The target was the J domain of the chaperone protein DnaJ from Jannaschia sp., a small helical fold of the kind that stimulates Hsp70 chaperones. Its binding site spanned the faces of neighbouring helices and the segment connecting them, and the binder was an antibody Fv.

Target sequence: DYYEVLGVSKGASADEIKKGFRTKAKELHPDRNADNPEAESQFKEANEAYDVLKDADKKAAYDRFG

Starting design: VH: QVQLVQSGAEVKKPGSSVKVSCKASGYTFTNRYMSWVRQAPGQGLEWIGGINPKSGNTNYNAKFQGRVTITVDKSTTTAYMELSSLRSEDTAVYFCARRLWESGPSALDVWGQGTTVTVSS VL: DIQMTQSPSSLSASVGDRVTITCKASQSIKNYLAWYQQKPGKAPKFLIYAAVVLHSGVPDRFSGSGSGTDFTLTISSLQPEDFATYFCQQYYSSPLTFGQGTKLEIK

Predicted starting complex, target first:
Amino acid sequence: DYYEVLGVSKGASADEIKKGFRTKAKELHPDRNADNPEAESQFKEANEAYDVLKDADKKAAYDRFG
Amino acid sequence: QVQLVQSGAEVKKPGSSVKVSCKASGYTFTNRYMSWVRQAPGQGLEWIGGINPKSGNTNYNAKFQGRVTITVDKSTTTAYMELSSLRSEDTAVYFCARRLWESGPSALDVWGQGTTVTVSS
Amino acid sequence: DIQMTQSPSSLSASVGDRVTITCKASQSIKNYLAWYQQKPGKAPKFLIYAAVVLHSGVPDRFSGSGSGTDFTLTISSLQPEDFATYFCQQYYSSPLTFGQGTKLEIK
Repeated sequence: DYYEVLGVSKGASADEIKKGFRTKAKELHPDRNADNPEAESQFKEANEAYDVLKDADKKAAYDRFG
Repeated sequence: QVQLVQSGAEVKKPGSSVKVSCKASGYTFTNRYMSWVRQAPGQGLEWIGGINPKSGNTNYNAKFQGRVTITVDKSTTTAYMELSSLRSEDTAVYFCARRLWESGPSALDVWGQGTTVTVSS
Repeated sequence: DIQMTQSPSSLSASVGDRVTITCKASQSIKNYLAWYQQKPGKAPKFLIYAAVVLHSGVPDRFSGSGSGTDFTLTISSLQPEDFATYFCQQYYSSPLTFGQGTKLEIK
């Protein structure tokens, strides 16, 4: 669930989605995750979630089908 | 603190080679790719290539057509970039820069101070 | 190769002004965009990654926005130390490519 990935509610505004992504990206920063081999894949997952949820058309499609 | 310290300025003749060093400290050297970027006088930034210090695998910008060799020495945590068959248009400041992520293309979060290479007759 | 085009090529502004610099990619790069600040004679300084995430230690007057092909760097209240050239860089695919730069001059 892309909303869970970003740590935001399904009712989140565009600004809240952006803030959630920024927070998640900083948590997953490699300097803070030297011993976490999953950090890069988790960051890529966060990028995908943000790419979909920030775009009104992609978000609408995701909310219908995802 | 993370730091990349490069070797000093070079003046070279056309047709020769230059090898620039980049000493890394303050982080686990093998955990991050190292890239090389150059900047000709008054111009923008151009990516040359990079290396995974863990494996030694390299990736080069095709523009440099086999003229560049990037290597590392894990024991001294130093990366090297050698550019051969130098031309006047190779005059530039050469930077090493650490990639933010371990795999794939990524942003460059720490940069060396730069090494000026001047190619003139 | 993905071409990155910045505008304007240069601008002048006063301390306190809001400044906007744009960067356009020749194809979608999603949010795989970074911004750098470079002062004369110095290496580029990393400012923003993922189009919108501020690097640690960068003042919060800097912000980024955009995705796909159109991106913006904004300085909300220009300071004298912000005089520099700014570069965008895509890291969606190899080779890494940079915009040609925007020179910001302070009046």

Every structure and every effect on binding described here was predicted by computer, not measured. Residues are numbered sequentially along each chain; those marked VH or VL belong to the antibody, and all others to the target.

In the starting model, VH Arg32 and VH Arg98 formed salt bridges with Asp31, while CDR-H3 lay against His29, Pro30, Ala39, Glu40 and Phe43. VL covered the helices, with CDR-L2 over Phe21 and its neighbours and CDR-L1 beside Asn47 and Asp51. This design was the first lead, and each variant was made from and compared with the current lead.

## Variant 1: VH Trp101

Mutating VH Trp101 to Tyr caused the modelled interface to deteriorate. The CDR-H3 tryptophan had rested against Pro30, Ala39, Glu40 and Phe43. The smaller ring may have covered this patch less well, but the variant could not be placed reliably, and it was set aside.

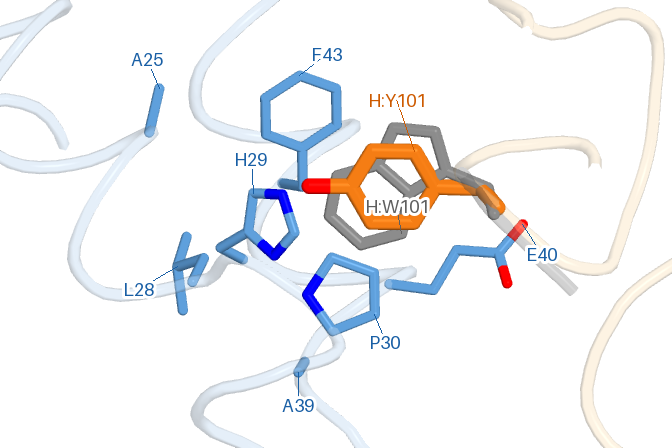
VH Trp101 to Tyr near Pro30, Glu40 and Phe43, with the old side chain in gray, the new one in orange and target residues in blue. Only one of the repeated predictions is pictured each time, with dashes for its possible hydrogen bonds; the text counts only contacts that most of the models share.

## Variant 2: VL Asn31, Tyr49 and Leu54

With VL Asn31 to Arg, VL Tyr49 to Thr and VL Leu54 to Val, the modelled interface deteriorated. VL Asn31 had hydrogen-bonded to Asn47, the framework residue VL Tyr49 had lain against His29 and Phe43, and VL Leu54 had only grazed Lys26. Losing the aromatic ring was a plausible cost, although no dependable complex emerged and the three effects could not be separated.

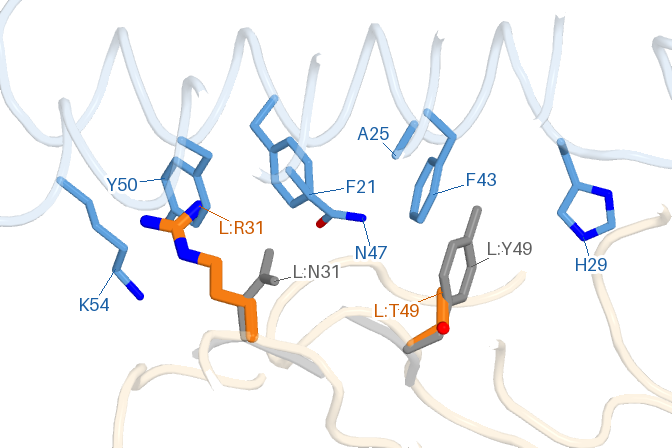
VL Asn31 to Arg and VL Tyr49 to Thr, laid onto the lead's pose near His29, Phe43 and Asn47.

## Variant 3: VH Arg32 and Arg98, VL Asn31

This variant combined VH Arg32 to Leu, VH Arg98 to His and VL Asn31 to Val, and its modelled interface deteriorated. Leucine and a largely neutral histidine were unlikely to replace the salt bridges to Asp31, and valine offered no side-chain hydrogen bond to Asn47. Any of these could have mattered; the new contacts were uncertain.

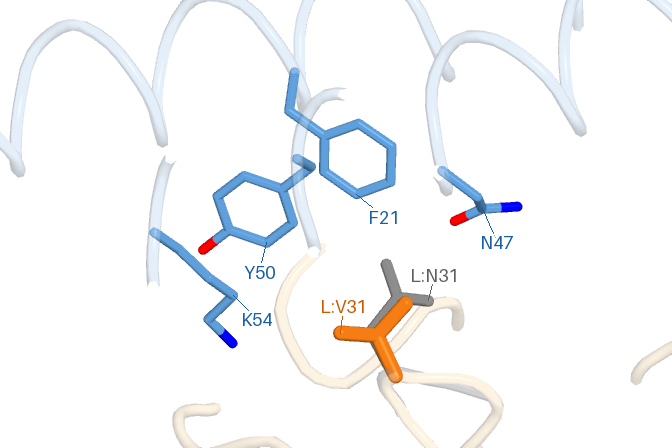
VL Asn31 to Val, superimposed on the lead's pose beside Asn47, Tyr50 and Lys54.

## Variant 4: VH Leu100

VH Leu100 to Gln left the modelled interface essentially unchanged. Leucine had packed against His29 and Pro30, whereas glutamine merely brushed Pro30. Backbone hydrogen bonding to Glu40 shifted from VH Glu102 and VH Ser103 to VH Gly104, and the charge of VH Glu102 no longer sat close to Glu40. These gains and losses may have cancelled. The current lead kept its leucine.

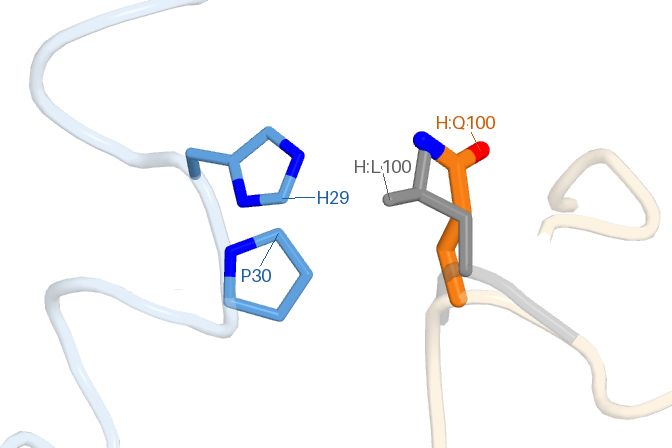
VH Leu100 to Gln beside His29 and Pro30.

## Variant 5: VH Arg32 and Arg98, VL Lys30

The mutations VH Arg32 to Ser, VH Arg98 to Glu and VL Lys30 to Arg together made the modelled interface deteriorate. Both positive partners of Asp31 were removed, and one was replaced by an acid that could repel it. This seemed a likelier cause than the conservative VL change beside Asp51, but there was no trustworthy structure to confirm it.

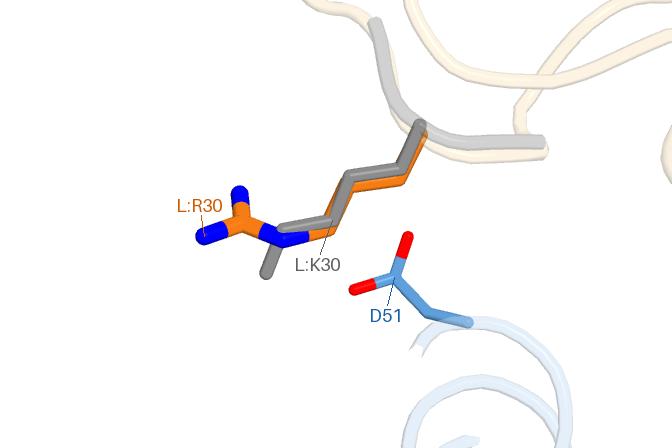
VL Lys30 to Arg, laid onto the lead's pose next to Asp51.

## Variant 6: VH Arg98

When VH Arg98 was mutated to Met, the modelled interface deteriorated. Methionine retained a long, flexible chain but lacked the charge that had paired with Asp31, and the antibody's placement became uncertain. The result suggested that VH Arg32 could not make up for the missing salt bridge.

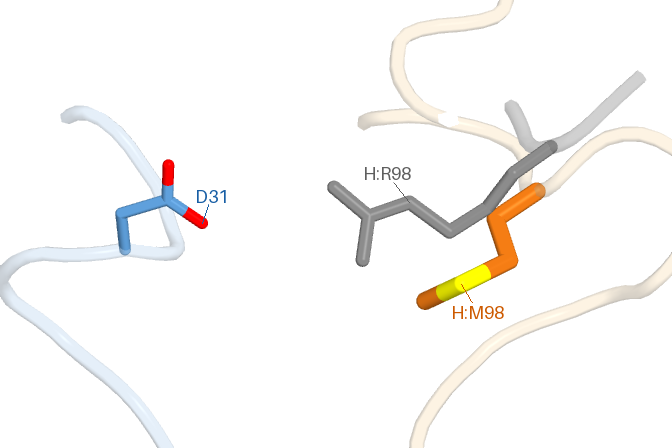
VH Arg98 to Met beside Asp31.

## Variant 7: VH Trp101

VH Trp101 to Gly brought a deterioration in the modelled interface. Glycine left no side chain to cover Pro30 and Phe43, and it may also have loosened the loop. The prediction did not settle on a binding arrangement.

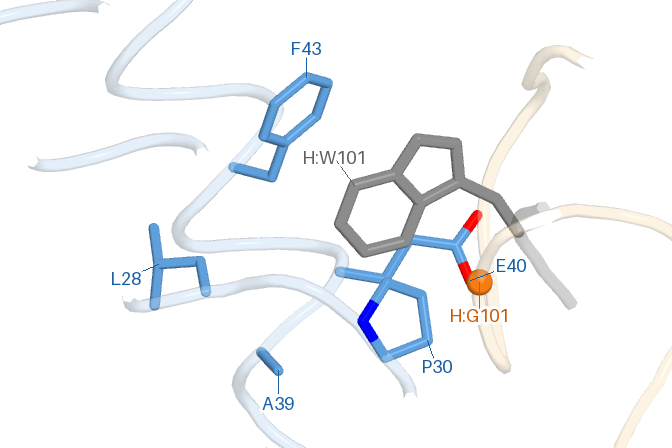
VH Trp101 to Gly, overlaid on the lead's pose near Pro30, Ala39, Glu40 and Phe43.

## Variant 8: VH Trp101

On changing VH Trp101 to Met, the modelled interface deteriorated. The new contacts could not be established, but hydrophobic character alone appeared insufficient for the patch around Pro30 and Phe43. Proline and phenylalanine rings often pack well against a flat aromatic face, which methionine lacks.

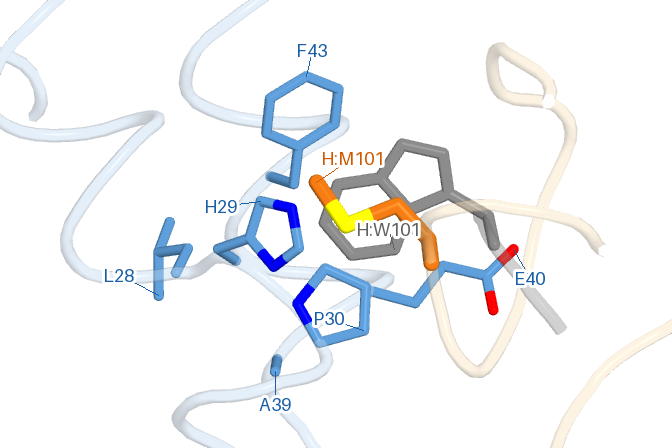
VH Trp101 to Met, laid onto the lead's pose near Pro30, Glu40 and Phe43.

## Variant 9: VH Glu102

With VH Glu102 mutated to Ser, the modelled interface improved. The glutamate had made a backbone hydrogen bond to Glu40 while holding its own negative charge close to that acid. Serine kept the backbone bond and added a side-chain hydrogen bond, so a probable repulsion gave way to a favourable polar contact. This variant became the current lead.

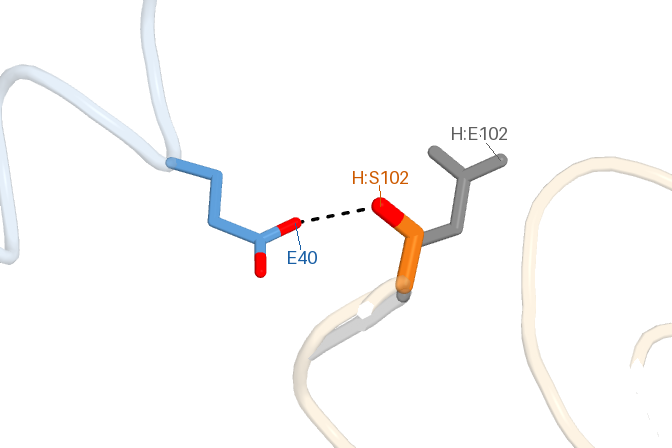
VH Glu102 to Ser beside Glu40.

## Variant 10: VH Trp101, VL Lys30 and Ala51

VH Trp101 to Gly was paired with VL Lys30 to Arg and VL Ala51 to Glu, and the modelled interface deteriorated. In the lead, the tryptophan had covered Pro30, Glu40 and Phe43, VL Lys30 had touched Asp51, and VL Ala51 had made no consistent contact. The variant's geometry was unresolved. Loss of the ring could have sufficed, as in variant 7, though the VL mutations may have contributed.

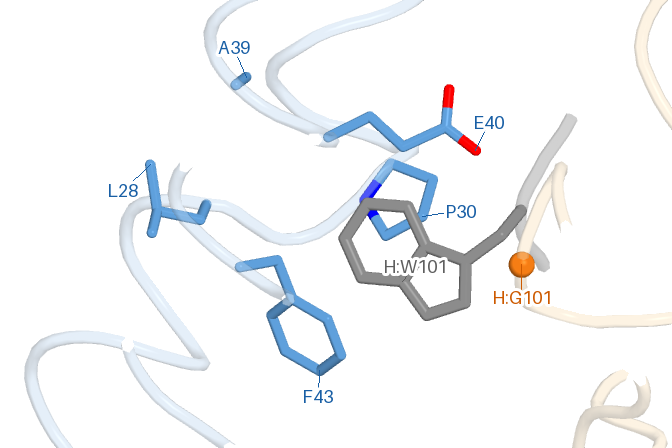
VH Trp101 to Gly near Pro30, Glu40 and Phe43.

## Variant 11: VH Trp101

Mutation of VH Trp101 to Leu made the modelled interface deteriorate sharply. No reliable complex was predicted. Like methionine, the branched aliphatic side chain presumably could not reproduce the broad contact of the indole with Pro30, Glu40 and Phe43.

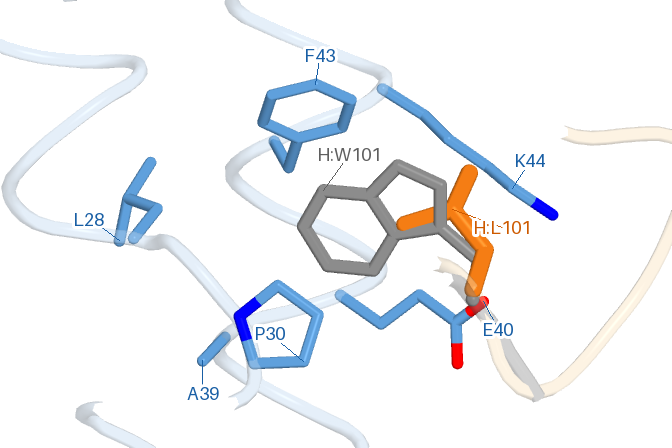
VH Trp101 to Leu near Pro30, Glu40, Phe43 and Lys44.

## Variant 12: VH Arg32 and Trp101, VL Asn31

After VH Arg32 to Lys, VH Trp101 to Asn and VL Asn31 to Ile, the modelled interface deteriorated severely. Lysine preserved a positive charge for Asp31, but the aromatic cover over Pro30 and Phe43 and the amide that bonded to Asn47 were both removed. The binding arrangement was left in doubt, and no single mutation could be blamed.

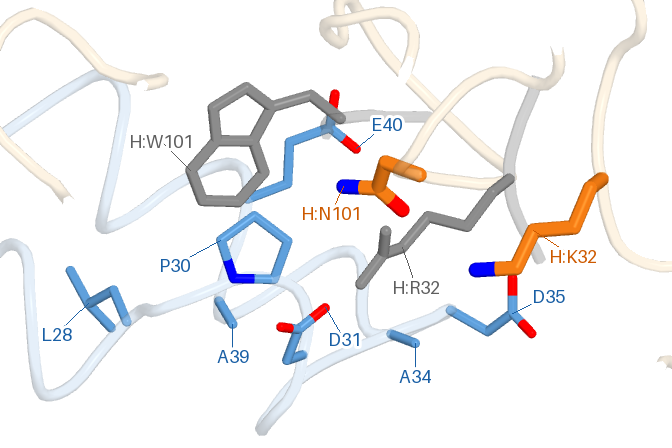
VH Trp101 to Asn and VH Arg32 to Lys near Pro30, Asp31 and Glu40.

## Variant 13: VH Arg98

VH Arg98 to Phe produced a large deterioration in the modelled interface. A rigid, neutral ring could not replace the salt bridge to Asp31, and the antibody had no well-defined position. Together with the methionine result, this pointed to a need for positive charge here.

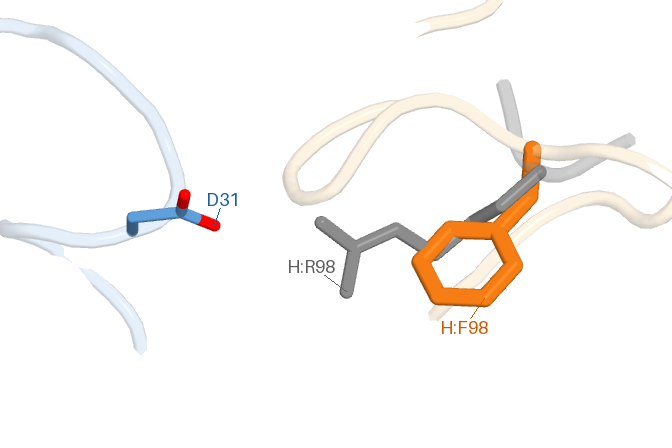
VH Arg98 to Phe, superimposed on the lead's pose beside Asp31.

## Variant 14: VL Asn31

When VL Asn31 was changed to Asp, the modelled interface deteriorated greatly. The amide had hydrogen-bonded to Asn47. Aspartate has almost the same shape, but its side chain cannot donate a hydrogen bond, and it would have brought negative charge towards a helix bearing Glu48 and Asp51. Both explanations remained inferences, since the new contacts could not be assigned.

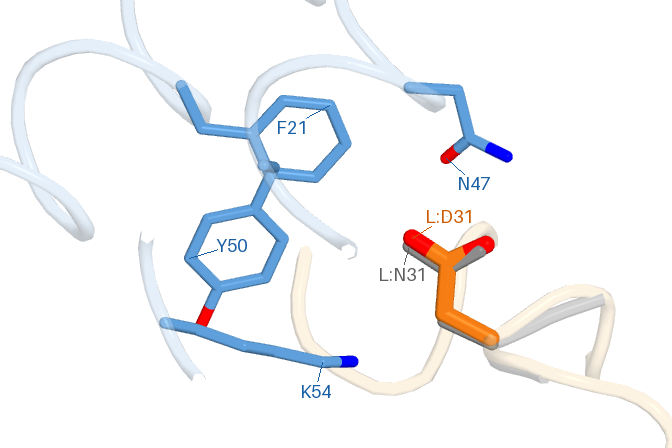
VL Asn31 to Asp, laid onto the lead's pose near Asn47, Tyr50 and Lys54.

## Variant 15: VH Arg99

Mutating VH Arg99 to Gly improved the modelled interface greatly. Neither residue made a consistent contact with the target. VH Leu100 even lost its packing against His29, and VH Ser102 its hydrogen bonds to Glu40, so the contacts did not explain the gain. Glycine may have let CDR-H3 adopt a more suitable conformation. The variant, carrying VH Gly99 and VH Ser102, became the current lead.

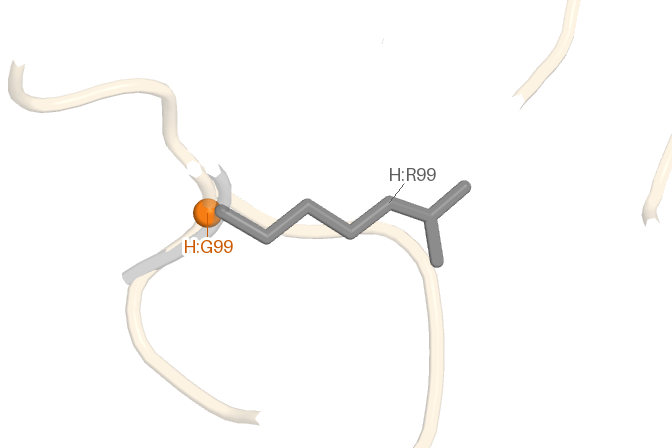
VH Arg99 to Gly, with no target residue close enough to be drawn.

## Variant 16: VH Trp101, VL Ala51 and Tyr91

With VH Trp101 to Tyr, VL Ala51 to Leu and VL Tyr91 to Asp, the modelled interface improved. VH Tyr101 gave up the contact with Ala39 but still lay against Pro30, Glu40 and Phe43, and it added a hydrogen bond to the backbone of Leu28. VL Leu51 only skimmed Lys54, and VL position 91 had no persistent target contact before or after. Elsewhere, VH Leu100 gained packing against His29, VL Ala50 against Phe43 and VL Val52 against Tyr50, while VL Ser67 lost its contact with Lys54.

The same tyrosine had been unfavourable in variant 1. It may have been accommodated by the intervening CDR-H3 changes or offset by the VL mutations, so none of the three could be credited alone. All were carried forward.

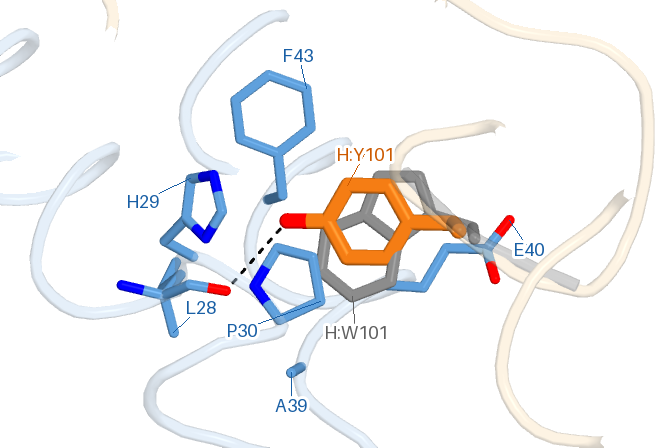
VH Trp101 to Tyr near Leu28, Pro30, Glu40 and Phe43.

## What the target favoured

Variant 16 was the best design overall, with a modelled interface greatly improved over the start. It carried VH Gly99, VH Tyr101, VH Ser102, VL Leu51 and VL Asp91.

Final design: VH: QVQLVQSGAEVKKPGSSVKVSCKASGYTFTNRYMSWVRQAPGQGLEWIGGINPKSGNTNYNAKFQGRVTITVDKSTTTAYMELSSLRSEDTAVYFCARGLYSSGPSALDVWGQGTTVTVSS VL: DIQMTQSPSSLSASVGDRVTITCKASQSIKNYLAWYQQKPGKAPKFLIYALVVLHSGVPDRFSGSGSGTDFTLTISSLQPEDFATYFCQQDYSSPLTFGQGTKLEIK

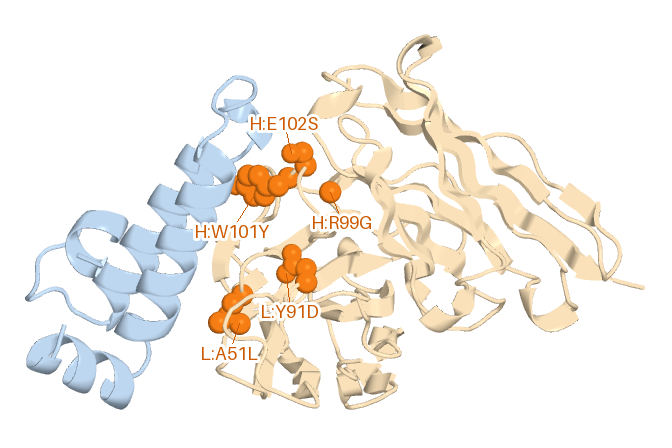
The final complex, with the target in pale blue, the antibody in pale orange and side chains that differ from the start as orange spheres.

The predictions favoured positive charge at Asp31 and an aromatic ring over Pro30 and Phe43. VH Arg98 was the clearest case for charge, since its partner VH Arg32 was only changed in combinations. At VH position 101, tryptophan supplied the ring, and tyrosine served only in the final context. Nearby, neutral serine was preferred to glutamate at VH position 102 and glycine to arginine at VH position 99, while VH position 100 accepted leucine or glutamine.

On the helices, the predictions favoured a neutral amide at VL position 31, facing Asn47. VL Tyr49 covered His29 and Phe43, and the small nonpolar VL Ala50, VL Val52 and VL Val53 covered Phe21, although none of these four was tested alone. For predicted binding, the changes to avoid were a non-aromatic residue at VH position 101, loss of the positive charge at VH position 98, and an acid at VH position 102 or VL position 31.